# Fitting a minibinder to a BlaI-family regulator

The starting design was a 63-residue minibinder that laid two helices against a BlaI/MecI/CopY family transcriptional regulator from Paenibacillus.

Target sequence: MPGKDHLITPSELIVMKVIWKEQPCTASNIVEHISKQSDWHFRTIKTLLRNLVAKQAVGFHVDVHDSRVYHYYALIQEEDYLKQEREQFLKLYYDGSMSTLLTGFLKDSSMTPEEVQQLRSLLNRRMGEQGEGGNTK

Starting binder: SEEEEEAAKRLADKIWSMMIRVASALLEAEEEEEEEEYYEEEEEEELRKQLRALLFIYSLLTQ

A model of the two together, with the target as the first chain:
């Protein structure tokens, strides 16, 4: 495996998003957040958590009253992760993958044309704000 | 603006739902690969690209 591919997988990132928002949280808390819209097994969530712990992306404390319960927290800051992912995202944006994704939203009626336009505008604005200040002086 | 932030929040909820659906499909594809050889790696890579893009979009909408 390339050394850079020990980073967080997209499925593991779903778990990270819950942890960054709800930390400290238990595996049950994470299942509750995710399983409202899908049928992810508790085992699947625990496997993703074990992988994240092994990658040093997540730590945990054992519950004071029940040694079988772990309270997970992020060891990687979301802001730092986004900085590392910016280059990868820009490649997807410039190779047309973003346009394909947005076109899919329209075809599947996942979003209205107005919502897609709002999304484009927000993305352009916020990606410009996160870019290093290209406007020196 | 408050209108922009309300739109971002509404869109973020839709993006989250899409993220969960794509991640579920990817996890199912990974399980099928273990059992059956014919599942194409190209389809898994497309799902990974989609999920990664959705994850980044979600982060921009909720920052």
């Amino acid at each position: 495996m390339p050394g850079k591919d020990h980073l967080i997988t997209p499925s593991e990132l779903i778990v990270m998003k819950v942890i960054w928002k709800e930390q400290p949280c238990t595996a049950s808390n994470i299942v509750e957040h995710i399983s409202k819209q899908s049928d992810w097994h508790f085992r699947t969530i625990k496997t993703l958590l074990r992988n994240l712990v092994a990658k040093q992306a997540v730590g945990f404390h054992v519950d004071v009253h029940d040694s079988r319960v772990y309270h997970y927290y992020a060891l990687i800051q979301e802001e730092d992760y986004l900085k590392q992912e910016r280059e990868q995202f820009l490649k997807l944006y410039y190779d047309g993958s973003m346009s394909t994704l947005l076109t899919g939203f329209l075809k599947d009626s996942s979003m209205t044309p107005e919502e897609v336009q709002q999304l484009r505008s927000l993305l352009n604005r916020r990606m410009g704000e996160q870019g290093e200040g290209g406007n020196t002086k | 603006s408050e209108e922009e932030e309300e739109a971002a929040k509404r869109l973020a909820d839709k993006i989250w739902s899409m993220m969960i659906r794509v991640a579920s499909a990817l996890l199912e594809a990974e399980e099928e690969e273990e059992e059956e050889e014919y599942y194409e790696e190209e389809e898994e890579e497309e799902l990974r690209k989609q999920l990664r893009a959705l994850l980044f979009i979600y982060s921009l909408l909720t920052q």

The binder's first helix ran from the target's L122 and R125, past M111, to I14 and W40. Its second helix stretched from the target's P10, across F89 and F105, to L123 and M127. All structures and binding outcomes here are computational predictions, and none was measured in an assay.

Each variant was built on the incumbent, the best design so far, and compared with it. Replacements always refer to binder residues.

## 1. R21Q/L54I

R21Q/L54I moved predicted binding downward. Both positions lost contact: R21 had grazed the target's S110, while Q21 found no steady partner. L54 had rested against the target's L101 and F105, but I54 reached only F105. Isoleucine branches closer to the backbone and may have fitted less well, though the effects of the replacements could not be separated.

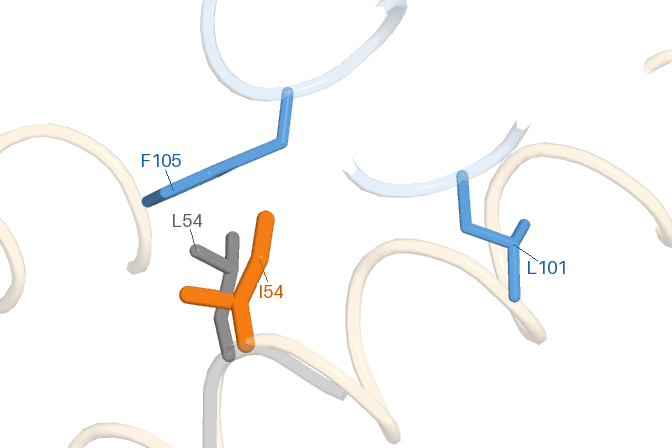
L54I beside target L101 and F105, with the old side chain gray, the new one orange and target residues blue. In every panel, a dashed line is a polar contact in that particular model; the text counts only contacts that most of the models share.

## 2. E4K

E4K reduced modelled target engagement. In the first helix, E4 had leaned on the target's L122 and formed a salt bridge with R125. K4 held neither, and the binder's neighboring E5 lost its salt bridge to target R126. A positive charge was probably unwelcome beside these arginines.

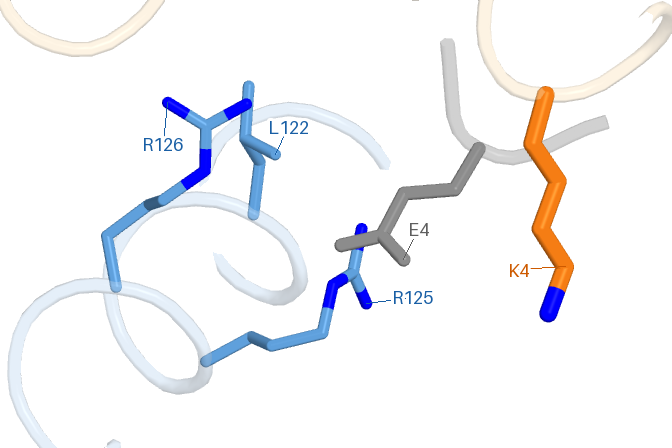
E4K with target L122, R125 and R126.

## 3. L11F/K14Q

For L11F/K14Q, the prediction was essentially no change in affinity, so the incumbent stayed. F11 covered the same target residues as leucine had: M111, E115, Q118 and L119. Q14 gave up lysine's salt bridge with target E115 but hydrogen-bonded to the backbone of S110. The new bond may have offset the lost one.

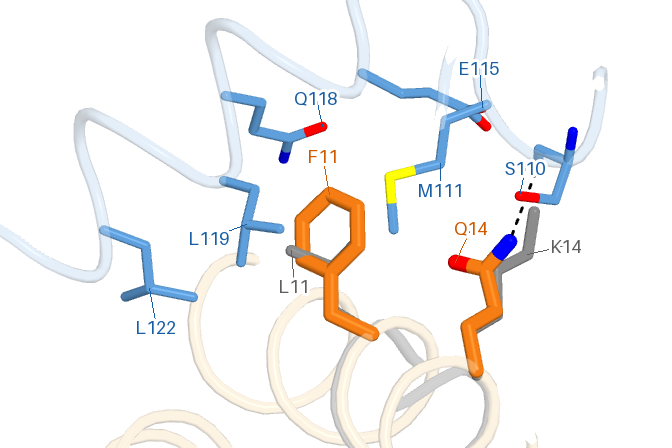
L11F/K14Q with target S110, M111, E115, Q118, L119 and L122.

## 4. L11H/F56V

L11H/F56V computed as strongly negative for binding. The variant could not be placed on the target with confidence, leaving no new contacts to interpret. Histidine brought polarity to the first helix's patch around target M111 and L119, while valine removed the ring that the second helix had set against L82, R86 and F89. Either change, or both, could have been responsible.

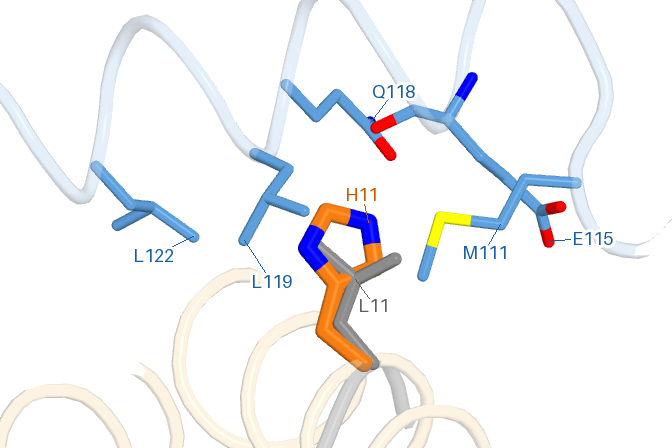
L11H, laid onto the earlier design's pose, with target M111, E115, Q118, L119 and L122.

## 5. R52L/Y58H

With R52L/Y58H, predicted binding went up, and this variant became the incumbent. Both positions lay in the second helix. L52 surrendered arginine's salt bridge with target E85, kept its contact with P10 and added F89. H58 lay against the target's K17 as tyrosine had, and also hydrogen-bonded to it.

Nearby, binder A53 gained contact with target F89 and L101, and binder K49 with Y93. Closer nonpolar packing and the new hydrogen bond were both plausible contributors, but neither replacement was tested alone.

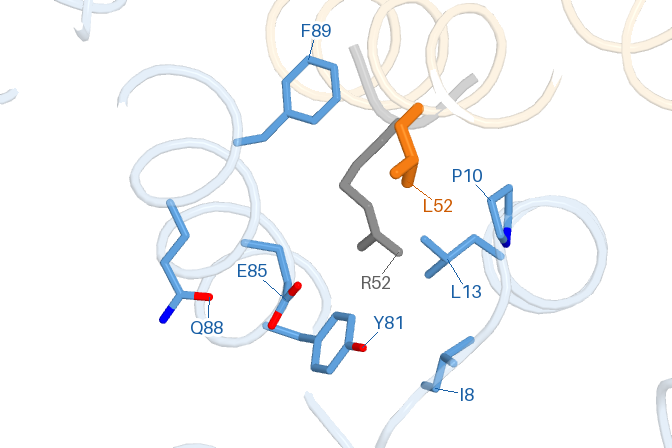
R52L with target I8, P10, L13, Y81, E85, Q88 and F89.

## 6. L54G/F56R

Modelled engagement fell sharply with L54G/F56R. Glycine, which tends to destabilize helices, lost leucine's contact with target F105. R56 still lay along the target's L82, R86 and F89 and hydrogen-bonded to the L82 backbone, but it put a positive charge beside R86. Binder L52 also came away from target P10 and F89, suggesting that the disturbance spread along the second helix.

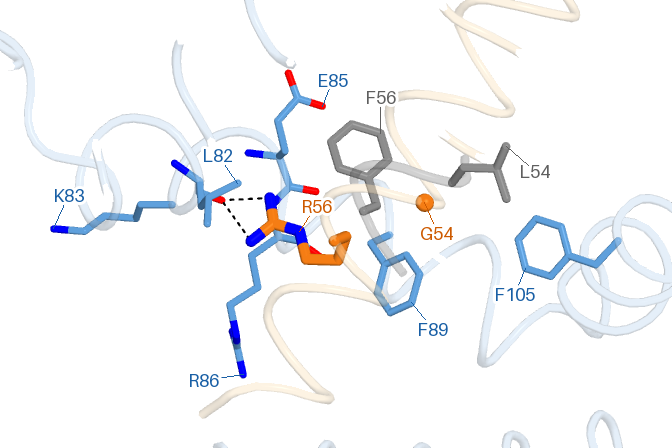
L54G/F56R with target L82, K83, E85, R86, F89 and F105.

## 7. L11Y

L11Y brought a predicted loss of affinity. Tyrosine kept leucine's contacts with target E115, Q118 and L119, reached M111, and hydrogen-bonded to Q118 and the E115 backbone. Elsewhere, binder K14 stopped packing against target E115, and binder I57 left L119. The contacts did not clearly explain the loss, though polar groups may be costly to bury here.

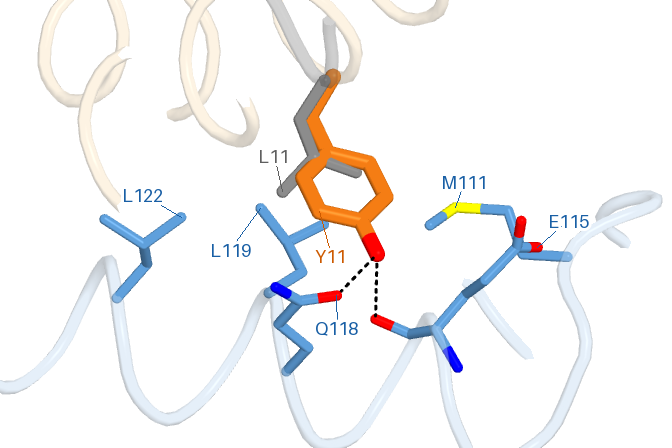
L11Y with target M111, E115, Q118, L119 and L122.

## 8. L11F/A53P

Against the incumbent, L11F/A53P computed as negative for binding. F11 added target M111 to leucine's contacts, while binder K14 lost its salt bridge to E115. A53 had nestled against the target's F89, L101 and F105, whereas P53 touched L92 and L101. Proline lacks the backbone NH that a helix relies on, making it the likelier cause, although F11's earlier neutral showing had come with a different partner.

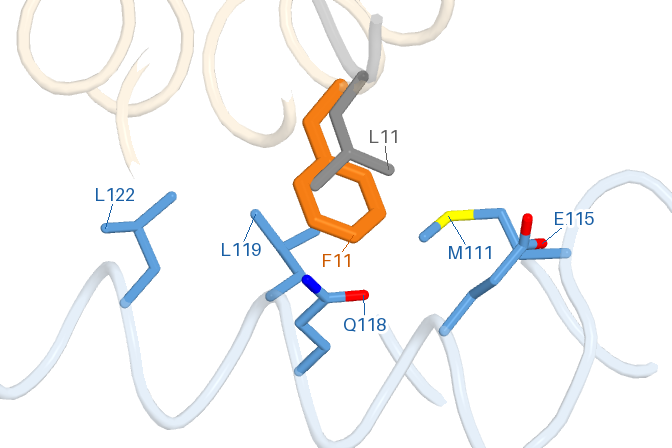
L11F with target M111, E115, Q118, L119 and L122.

## 9. L60G

The predicted direction for L60G was downward. Near the end of the second helix, L60 had packed against the target's R86, L123 and M127, with its backbone hydrogen-bonded to R126. Glycine only skimmed this surface and lost the bond, and binder I57 also left target L123. Leucine probably both filled the site and steadied the helix end.

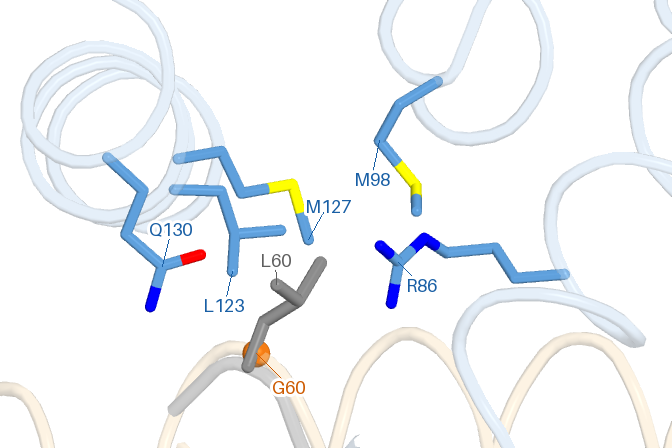
L60G with target R86, M98, L123, M127 and Q130.

## 10. A23Y/S59A

A23Y/S59A lowered modelled engagement. In the first helix, A23 had sat against the target's W40. The much larger Y23 reached S11, I14, I34 and L48 instead, and binder S24 lost its hydrogen bond to W40. Position 59 made only glancing contacts before and after. Crowding by tyrosine was a reasonable explanation, but the loss of serine's hydroxyl could also have mattered.

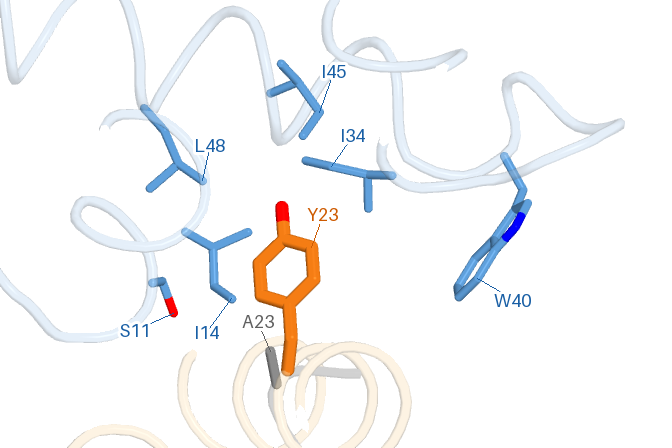
A23Y with target S11, I14, I34, W40, I45 and L48.

## 11. K49Q/L54N

K49Q/L54N came with a large predicted loss of affinity. K49 had lain against the target's aromatic F89, Y93 and Y94, and L54 against F105. Neither new residue kept a steady contact, and binder L52 slipped off target P10 and F89. Shorter polar side chains probably covered these rings poorly, though the share of each replacement was unknown.

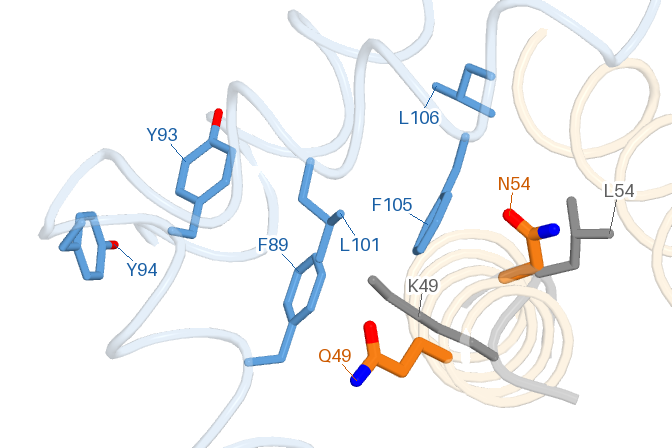
K49Q/L54N with target F89, Y93, Y94, L101, F105 and L106.

## 12. E4M

E4M computed as flat for binding and was not kept. Methionine exchanged the salt bridge with target R125 for packing on L122, which binder A8 now touched too. Read alongside E4K, this suggested that the salt bridge was replaceable: a nonpolar contact could stand in for it, while a positive charge could not.

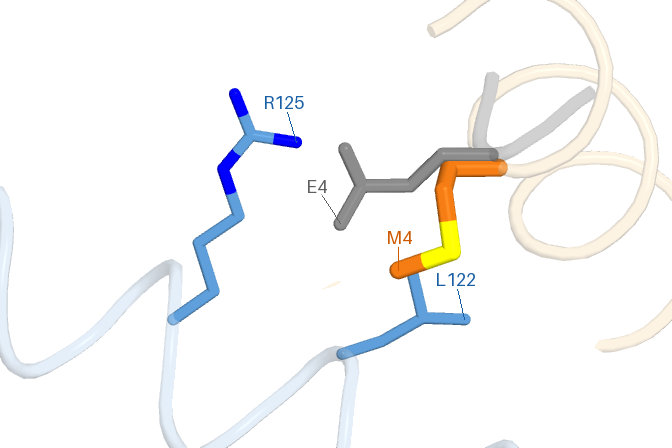
E4M with target L122 and R125.

## 13. A8S/E45Y

Predicted binding declined with A8S/E45Y. A8 had only brushed the target's L122 and R126, and S8 hydrogen-bonded to R126. Likewise, Y45 turned glutamate's faint contact with target Y93 into packing and a hydrogen bond. Binder L51, however, lost contact with target I14. These changes offered no clear explanation, but new hydrogen bonds must repay the cost of shedding water and need not bring a net gain.

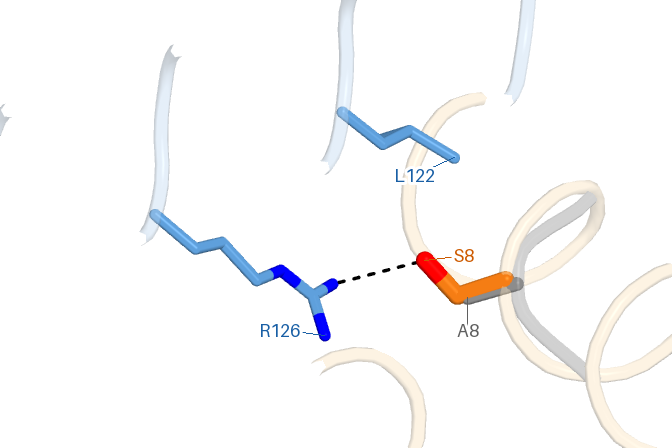
A8S with target L122 and R126.

## 14. A7Y/I20F

Modelled engagement with A7Y/I20F was comparable to that of the incumbent, which remained in place. Y7 packed on target Q118, which alanine had scarcely reached. F20 kept isoleucine's contacts with target I14, I34 and Q37 and added S38 and W40. Meanwhile, binder L11 left target Q118 and binder A53 left F105. The first helix apparently had room for both rings, but gains and losses may have cancelled.

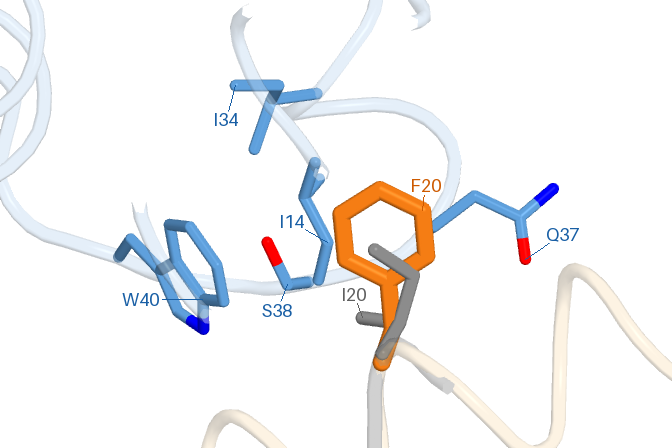
I20F with target I14, I34, Q37, S38 and W40.

## 15. Q63N

Q63N left predicted affinity about the same and was not carried forward. At the binder's C-terminus, Q63 had loosely touched the target's E79, R126 and Q130. N63 made a backbone hydrogen bond to R126, and binder S59 gained a hydrogen bond to target E78. Such bonds near a flexible chain end may be worth little.

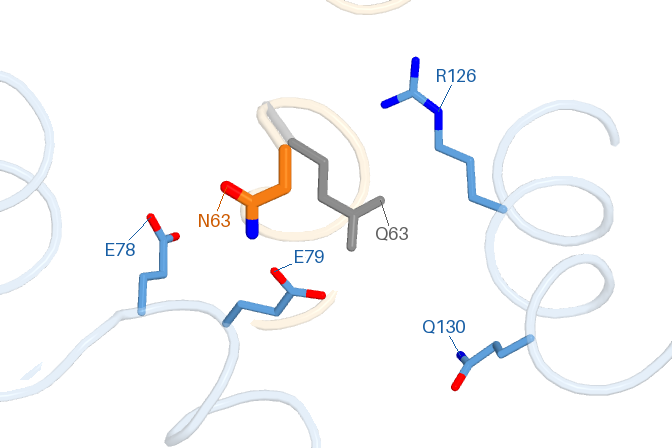
Q63N with target E78, E79, R126 and Q130.

## 16. L55I

L55I computed as positive for binding and became the incumbent. In the second helix, isoleucine kept leucine's packing against target P10, L13 and I14 but dropped K17. Binder S17 regained a hydrogen bond to target Q37, although it had also done so in A7Y/I20F without an overall gain. Isoleucine's shape may simply have suited this nonpolar patch better; the contacts alone did not settle it.

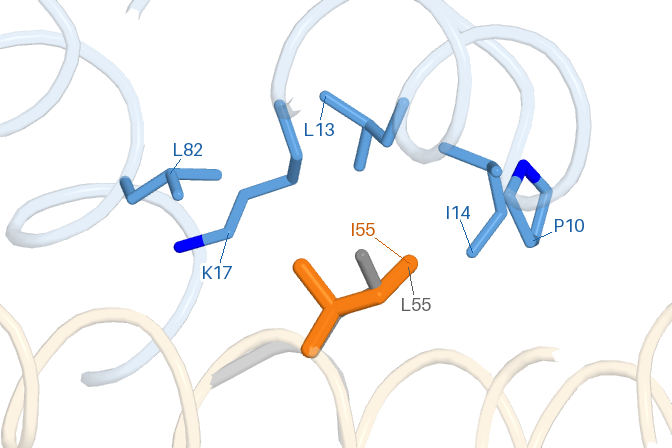
L55I with target P10, L13, I14, K17 and L82.

## What this target wants from a binder

The best design carried R52L/L55I/Y58H. It had a confidently modelled interface and was predicted to bind better than the starting design.

Final binder: SEEEEEAAKRLADKIWSMMIRVASALLEAEEEEEEEEYYEEEEEEELRKQLLALIFIHSLLTQ

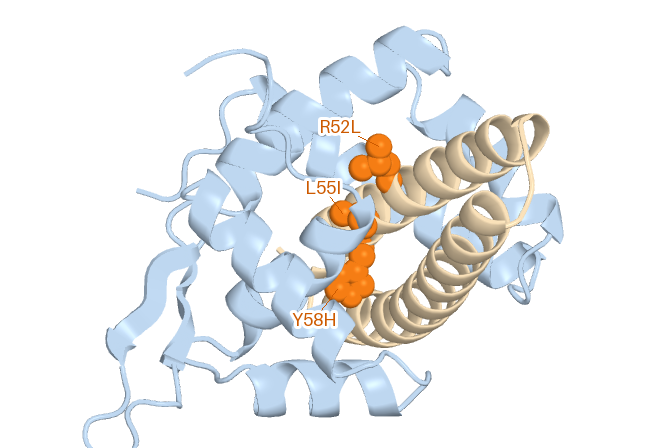
The final complex, with the target pale blue, the binder pale orange and side chains that differ from the start as orange spheres.

The predictions favored a largely nonpolar face on the binder's second helix. Isoleucine at 55 suited the target's P10, L13 and I14, and leucine at 60 covered L123 and M127. Leucine at 52 against target P10 and F89 was favored together with histidine at 58, hydrogen-bonded to K17. Binder K49, A53, L54 and F56 covered the target's aromatic region around F89 and F105. Every variant that altered them fared worse, though each carried a second replacement.

On the first helix, the predictions favored leucine at 11 over tyrosine, with phenylalanine tolerated alongside K14Q. Position 4 accepted glutamate or methionine near target L122 and R125. Small residues at 23 and 24 stayed against target W40 in the best design.

The computed results argued against a positive charge at binder position 4, glycine or proline in the second helix, and polar replacements at 54 and 56. Extra hydrogen bonds or bulk were no guarantee of stronger predicted binding, so the predictions favored keeping the existing packing and refining its shape.